# Shaping a nanobody interface against a DUF6894 family protein

The surface covered by the nanobody belonged to a DUF6894 family protein from Aureimonas sp. SK2. It spanned one face of a helix, an adjacent strand and a long loop, with acidic side chains scattered among hydrophobic ones. All structures here were computed, and every statement about binding came from a prediction of the interface, not from a measurement.

Target sequence: MPRFFFHLFDGSEVVSDPEGMELAGLCEAKTEARADCRGFAVEELRSGRPFPIWSAVEICDGDGRVVHREWCRSLIPMTPIDHLRDPVAAEDAQRQAARGSRPGAGS

Starting nanobody: EVQLVESGGGLVQTGGSLRLSCTASGSNVLFRRMGWYRQVPGTQYELVAGISMTGRIRYEDSVKGRFTISRDNAKNTLYLQMNSLKPEDTGMYYCAGRRIGQPDRSWGQGTQVTVSS

Predicted structure:
Amino acid sequence: MPRFFFHLFDGSEVVSDPEGMELAGLCEAKTEARADCRGFAVEELRSGRPFPIWSAVEICDGDGRVVHREWCRSLIPMTPIDHLRDPVAAEDAQRQAARGSRPGAGS
Amino acid sequence: EVQLVESGGGLVQTGGSLRLSCTASGSNVLFRRMGWYRQVPGTQYELVAGISMTGRIRYEDSVKGRFTISRDNAKNTLYLQMNSLKPEDTGMYYCAGRRIGQPDRSWGQGTQVTVSS
């Protein structure tokens, strides 16, 4: 089985994973990286630090090639920043959608 | 800081069983990977059994079917049930794991397992 390495980019430096894990493929590696991101985010918040939006787990293969980055911010189901709602614009859009769609019967 | 404290080692006859425990203490500690390691005199540390944050389990080939790793997240405790022990299982057994964002493993003090003929 191929071996994958899970290096943590903490926003400024990379904390290496010298052991790695033997996994069937990249899909399984992404599952592990997402769990690592979650664990790191929990620890940052518990310690009184901000959610680590600029941190990621870098998945490297046995040749040292980065095959995927799992960003900690992906744990938050947010729109891309170019679609992040302006509070005023989003309120206006919500009102427009309510006028333009049929309200739920009786609601 | 985190401390890992092993217990459950001892002397047992061939074919016997032992259950090792490793309790993590400290505040909210998450280990990305934890495991049991052993050192036979004159050798390097070798992974005996490991468990990932997502529950993936690995065993060294020589212990498959005889040893079982498990954990109790509510007690922050890792277990190793060792059955059908053999003299070649004799060694110092360490609990170890790598915290999220830490480059080095945290190690316990070790617990001696001795299997007599």

Residues were numbered sequentially along each chain, without an antibody scheme. At the start, the binder's Arg32 and Arg33 in CDR1 formed salt bridges with target Asp36 and Asp17, respectively. CDR2 gathered around target Glu32, while Arg98 and Arg105 in CDR3 paired with target Glu19. Each mutant was built from, and compared with, the best design so far, called the template.

## 1. Met53 to Leu, Thr54 to Asn and Arg56 to Thr

Together, these CDR2 mutations made the modelled interaction much stronger, and the mutant became the template. Arg56 had lain across target Leu23, Glu28 and Glu32, forming a salt bridge with the last; the shorter threonine hydrogen-bonded to Glu32 and touched target Met21. Asn54 lacked Thr54's hydrogen bond to Glu32 but rested against both that residue and target Ala35, which Leu53 touched more lightly than methionine had. Binder Arg32 also settled against target Phe6. The loop may have fitted the helix better, although this comparison could not apportion the credit.

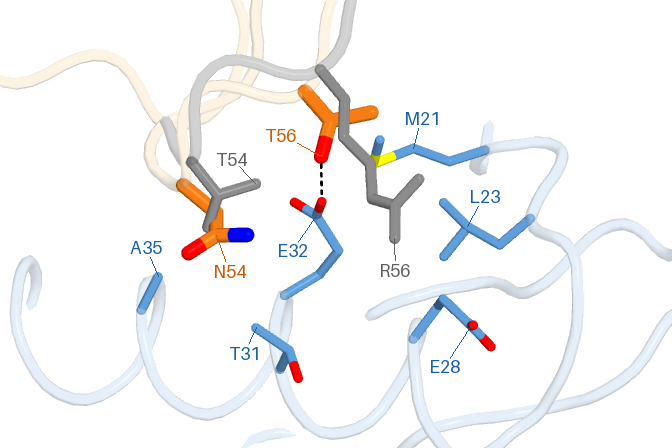
Arg56 to Thr and Thr54 to Asn near target Met21, Glu32 and Ala35, with old side chains in gray, new ones in orange and target residues in blue. Dashes in these pictures mark polar contacts in a single prediction; some don't hold up in repeat predictions, and the text doesn't count them.

## 2. Asn28 to Ile, Asn54 to Thr and Gln102 to Val

This combination was predicted to be very harmful. In the template, Asn28 had contacted target Glu43, Asn54 had lain against target Glu32 and Ala35, and Gln102 had grazed target Val15. The mutant could not be placed reliably on the target, so the effects of removing each amide remained unresolved.

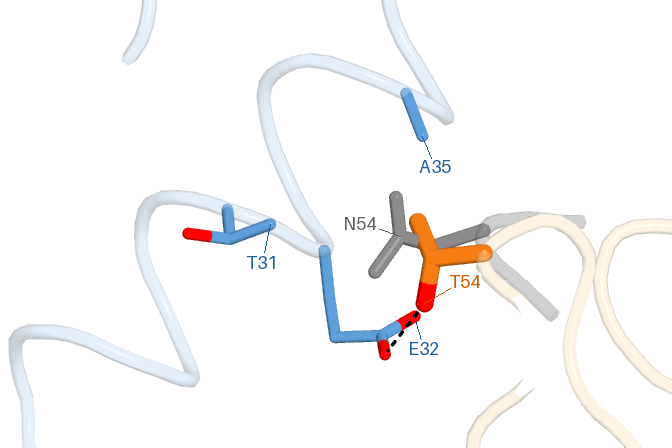
Asn54 to Thr beside target Thr31, Glu32 and Ala35.

## 3. Arg32 to Ser, Arg33 to Lys and Ser52 to Ala

The modelled interaction became far weaker with these mutations, and no dependable complex emerged. Arg32 had engaged target Asp36 and the backbone of Phe6, Arg33 had paired with target Asp17, and Ser52 had hydrogen-bonded to target Glu32. Serine lacks arginine's reach and charge, lysine its guanidinium group, and alanine the serine hydroxyl. Any of these losses could have contributed.

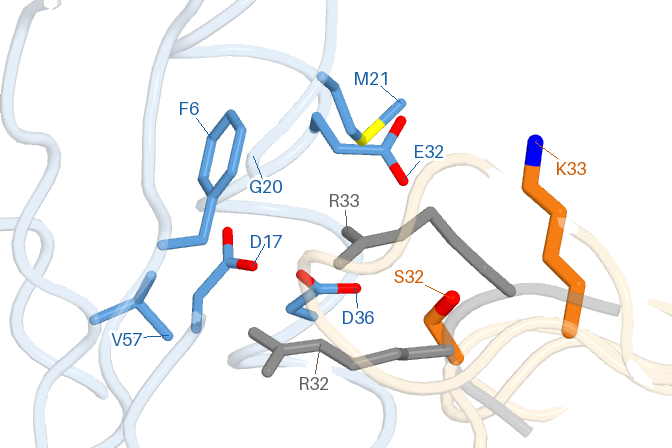
Arg32 to Ser and Arg33 to Lys among target Phe6, Asp17, Met21 and Asp36.

## 4. Asn54 to Thr

Restoring the original threonine, with no other mutation, was predicted to be strongly harmful. Thr54 regained its hydrogen bond to target Glu32 but gave up target Ala35, which binder Leu53 now contacted more closely. Binder Arg32 also lost its packing against target Phe6. Asparagine therefore mattered in the remodelled CDR2, perhaps through its fit against the helix, and an added hydrogen bond was no guarantee of improvement.

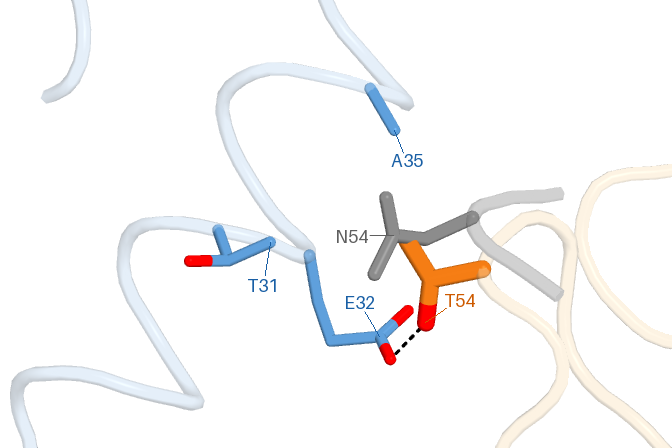
Asn54 to Thr, shown with Thr31, Glu32 and Ala35 of the target.

## 5. Gly101 to Leu

Leucine at this CDR3 position was predicted to be harmless, but brought no gain and was not kept. Glycine had only brushed target Leu8 and Val15, whereas leucine reached the ring of target Phe40. Packing between binder Arg32 and target Phe6 was lost again. The changes may have offset each other, or neither may have counted for much.

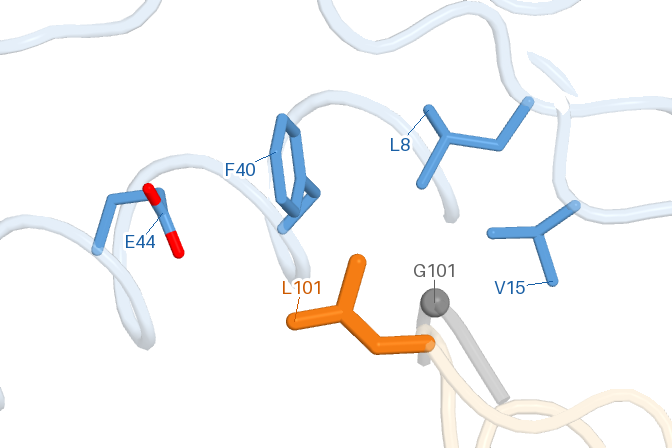
Gly101 to Leu near target Leu8, Val15 and Phe40.

## 6. Leu30 to Val

Shortening this CDR1 side chain strengthened the modelled interaction, and valine was carried forward. Leucine had rested on target Gly39. Valine kept that contact, added target Val42 and Glu43, and made a backbone hydrogen bond to Glu43. Elsewhere, binder Asn28 met target Arg46, binder Arg33 hydrogen-bonded to the backbone of target Gly20, and binder Arg99 formed a salt bridge with Glu43. The smaller residue plausibly let the nanobody sit closer to the helix.

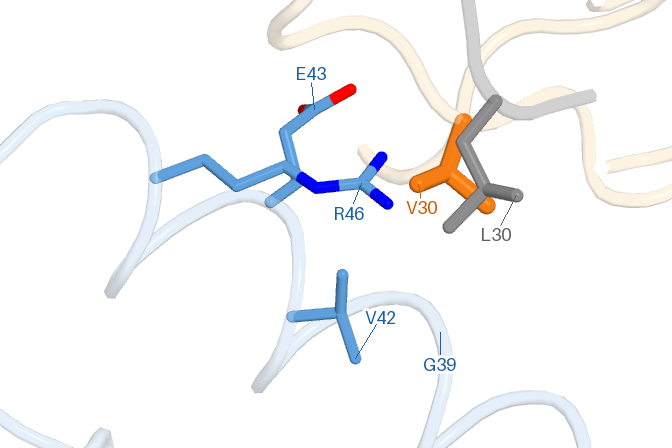
Leu30 to Val alongside target Gly39, Val42, Glu43 and Arg46.

## 7. Arg58 to Tyr

With tyrosine at this CDR2 position, the modelled interaction was essentially unchanged, and the template stood. Arg58 had lain near the similarly charged target Arg3. Tyrosine removed that potential repulsion but found no persistent partner, suggesting that the position contributed little.

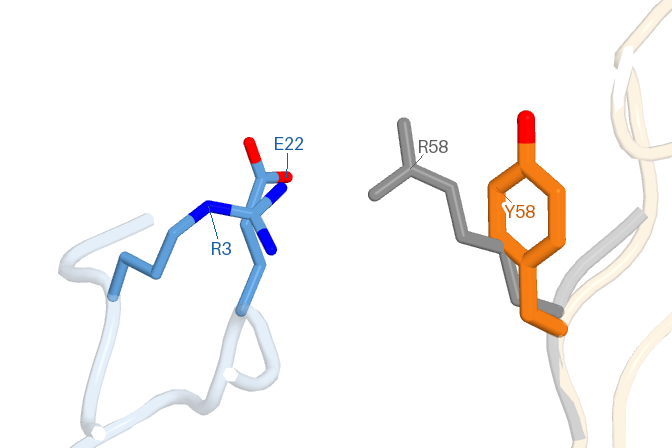
Arg58 to Tyr near target Arg3 and Glu22.

## 8. Arg33 to His

Histidine in place of Arg33 was predicted to be highly harmful. The arginine had tied CDR1 to the target loop through a salt bridge with Asp17, a hydrogen bond to the Gly20 backbone and packing against Met21. Shorter and mostly uncharged, histidine probably could not sustain this network, although the mutant's placement was too uncertain to show its contacts.

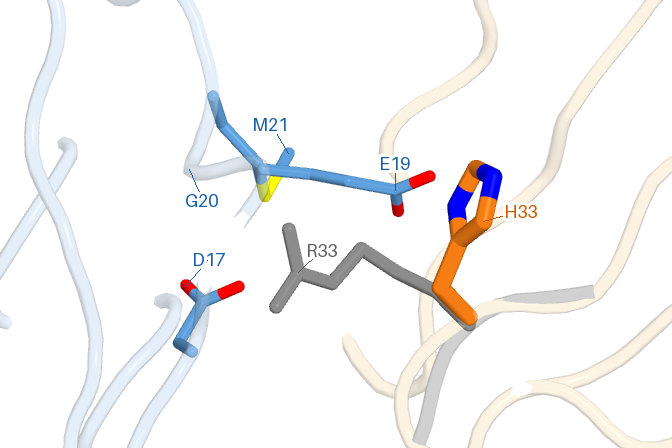
Arg33 to His, laid onto the template's pose, with target Asp17, Glu19, Gly20 and Met21.

## 9. Arg33 to Thr, Asn54 to Thr and Gln102 to Arg

These mutations greatly weakened the modelled interaction and left the binding orientation undefined. They removed Arg33 from target Asp17 and repeated the Asn54 mutation already disfavoured alone. A new arginine at position 102, where glutamine had merely skimmed target Val15, did not compensate, suggesting that the location of positive charge mattered more than its total.

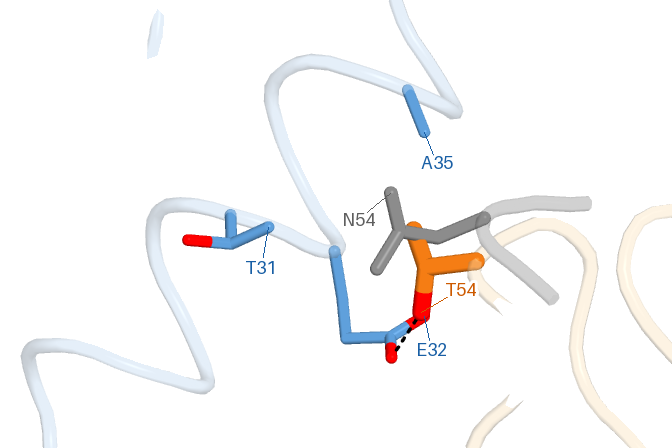
Asn54 to Thr next to target Thr31, Glu32 and Ala35.

## 10. Leu53 to Val, Ile100 to Arg and Gly101 to Tyr

The prediction for this set was severely harmful, with no trustworthy arrangement of the complex. Leu53 and Gly101 had made only glancing contacts, whereas Ile100 had sat against target Asp36 and Phe40. Replacing a compact hydrophobic group with a long, charged one was a plausible cause, but the valine and the bulky tyrosine could not be excluded.

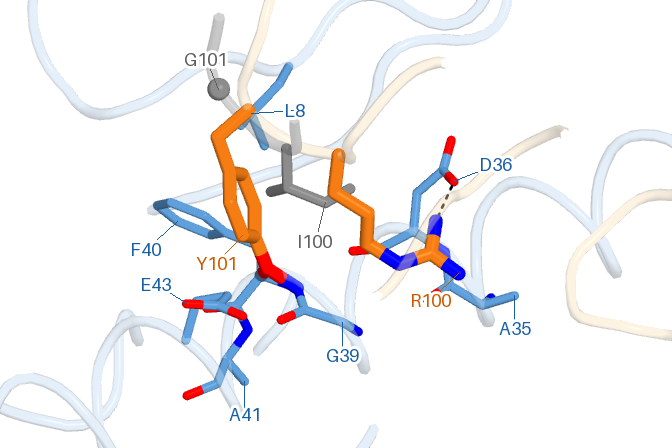
Ile100 to Arg and Gly101 to Tyr around target Leu8, Asp36, Phe40 and Glu43.

## 11. Thr56 to Val

Exchanging this CDR2 threonine for valine made the modelled interaction much weaker. Valine still touched target Met21 and Glu32, but the hydrogen bond to Glu32 was gone. Because the side chains are nearly identical in shape, the result pointed to the hydroxyl: a methyl group in its place probably shielded the carboxylate from water without offering it a partner.

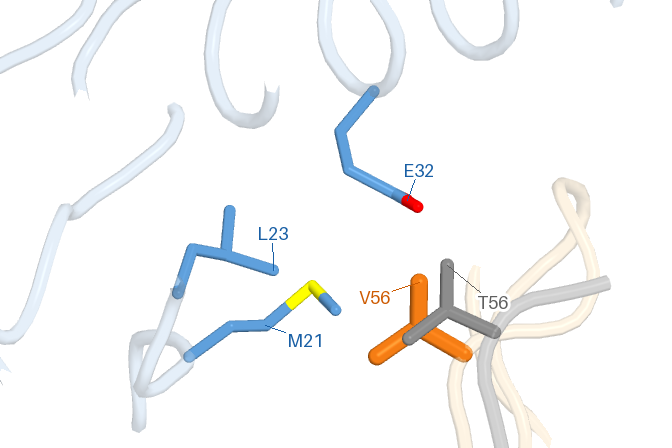
Thr56 to Val with target Met21, Leu23 and Glu32.

## 12. Pro103 to Glu

Glutamate at this CDR3 position was predicted to be helpful and entered the template. Contact shifted along the target loop, from Val15 with proline to Pro18 with glutamate. No salt bridge appeared, so the contacts did not clearly explain the gain; relief of proline's backbone constraint was one possibility.

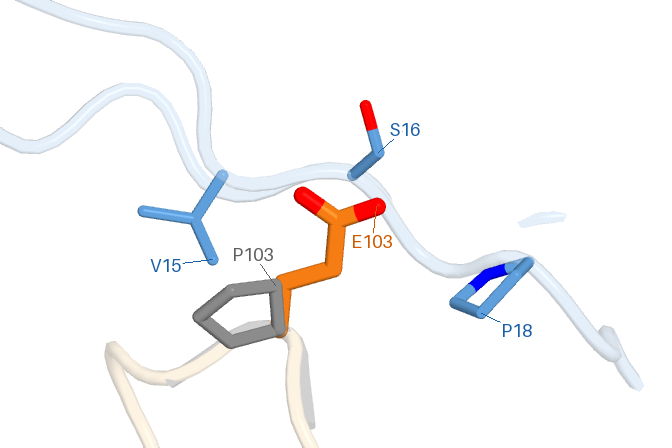
Pro103 to Glu beside target Val15, Ser16 and Pro18.

## 13. Arg33 to Leu

The modelled interaction weakened sharply when leucine replaced Arg33, and the nanobody had no well-defined position. Leucine could in principle supply hydrophobic contact with target Met21, but its side chain could bond to neither target Asp17 nor the Gly20 backbone. As with histidine, the likely deficit was arginine's charged, hydrogen-bonding tip.

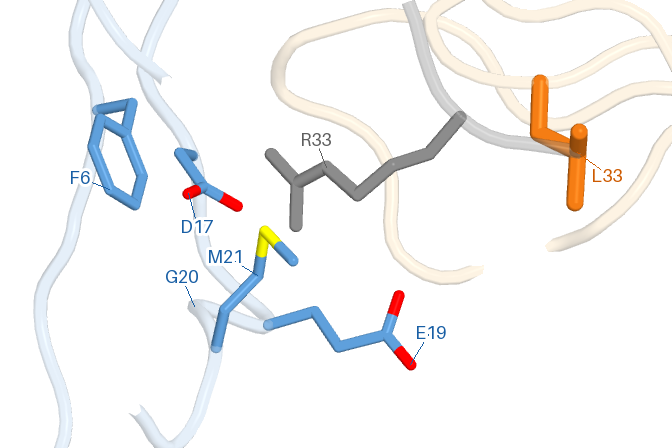
Arg33 to Leu among target Phe6, Asp17, Gly20 and Met21.

## 14. Arg105 to Lys

This conservative CDR3 mutation was predicted to be harmless, though without benefit, so arginine stayed. Lysine preserved the salt bridge with target Glu19, and either form of positive charge appeared to suffice.

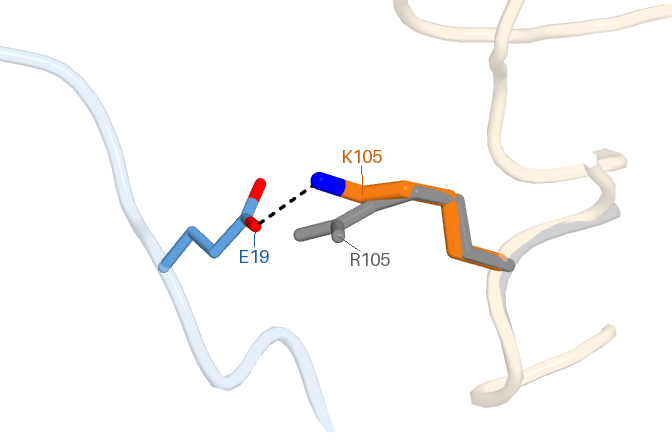
Arg105 to Lys with target Glu19.

## 15. Arg58 to Lys

Lysine at position 58 left the modelled interaction about the same and was not adopted. In this template, Arg58 formed a salt bridge with target Glu22 while remaining near target Arg3. Lysine lost the bridge and kept the like-charged neighbour, which, together with the tyrosine result, suggested a peripheral position.

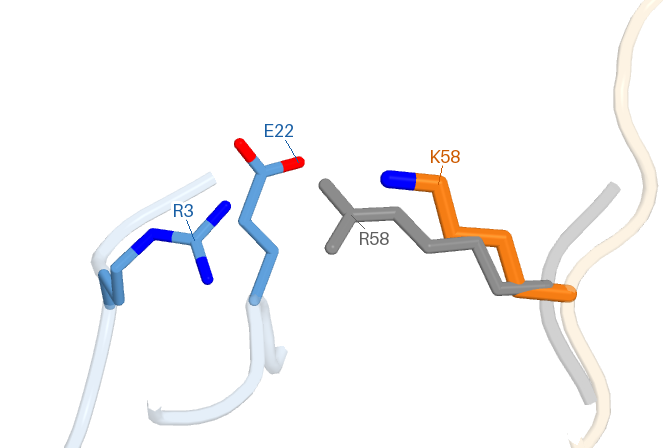
Arg58 to Lys near target Arg3 and Glu22.

## 16. Gly101 to Ile

Isoleucine at position 101 was predicted to be neither helpful nor harmful, and glycine was retained. Like leucine, it traded faint contacts with target Leu8 and Val15 for packing against Phe40. Binder Glu103 gained contact with target Ser16, while binder Arg98 lost its packing against target Glu19. Again, reaching Phe40 from here brought no net advantage.

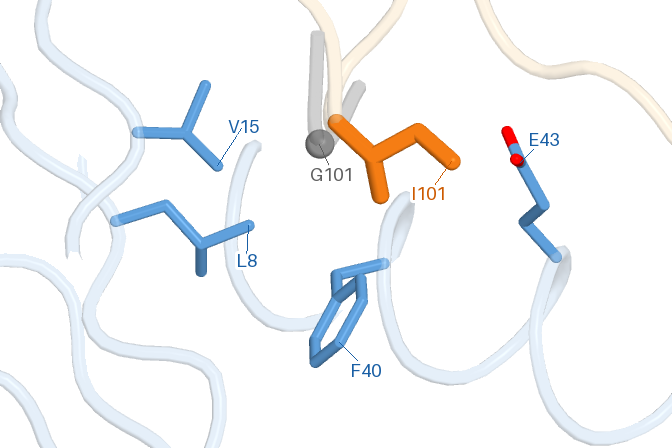
Gly101 to Ile near target Leu8, Val15, Phe40 and Glu43.

## The final design and what the predictions favoured

The best design was mutant 12, which carried Leu30 to Val, Met53 to Leu, Thr54 to Asn, Arg56 to Thr and Pro103 to Glu. Its interface was confidently predicted, and its modelled interaction was far stronger than that of the starting nanobody.

Final sequence: EVQLVESGGGLVQTGGSLRLSCTASGSNVVFRRMGWYRQVPGTQYELVAGISLNGTIRYEDSVKGRFTISRDNAKNTLYLQMNSLKPEDTGMYYCAGRRIGQEDRSWGQGTQVTVSS

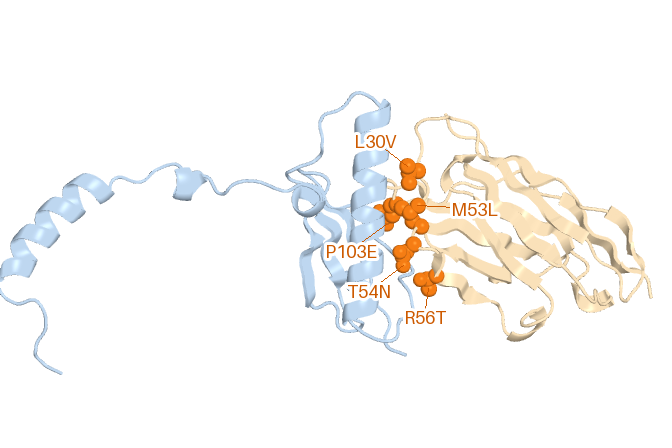
The whole final complex, with the target in pale blue, the binder in pale orange and side chains that differ from the start as orange spheres.

The predictions favoured a binder that met the target's acidic residues with well-placed partners. The clearest case was arginine at position 33, facing target Asp17, Gly20 and Met21; every mutant lacking it fared far worse. Binder Arg32, Ser52 and Ile100 also lay in the interface, but were changed only in combinations, so their individual importance remained an inference. In CDR3, positive side chains at positions 98 and 105 faced target Glu19, with lysine acceptable at 105, and Arg99 faced target Glu43.

Along the target helix, the predictions preferred compact residues. Target Glu32 was best served by neutral hydrogen-bond donors, with binder Ser52, Asn54 and Thr56 all bonding to it in the final model, and valine at binder position 30 suited the surface around target Gly39 better than leucine. Beside the target loop, glutamate was preferred to proline at binder position 103, while positions 58 and 101 tolerated the single mutations tried without gain. The changes to avoid, on these predictions, were replacing Arg33, returning Asn54 to threonine and removing the hydroxyl of Thr56.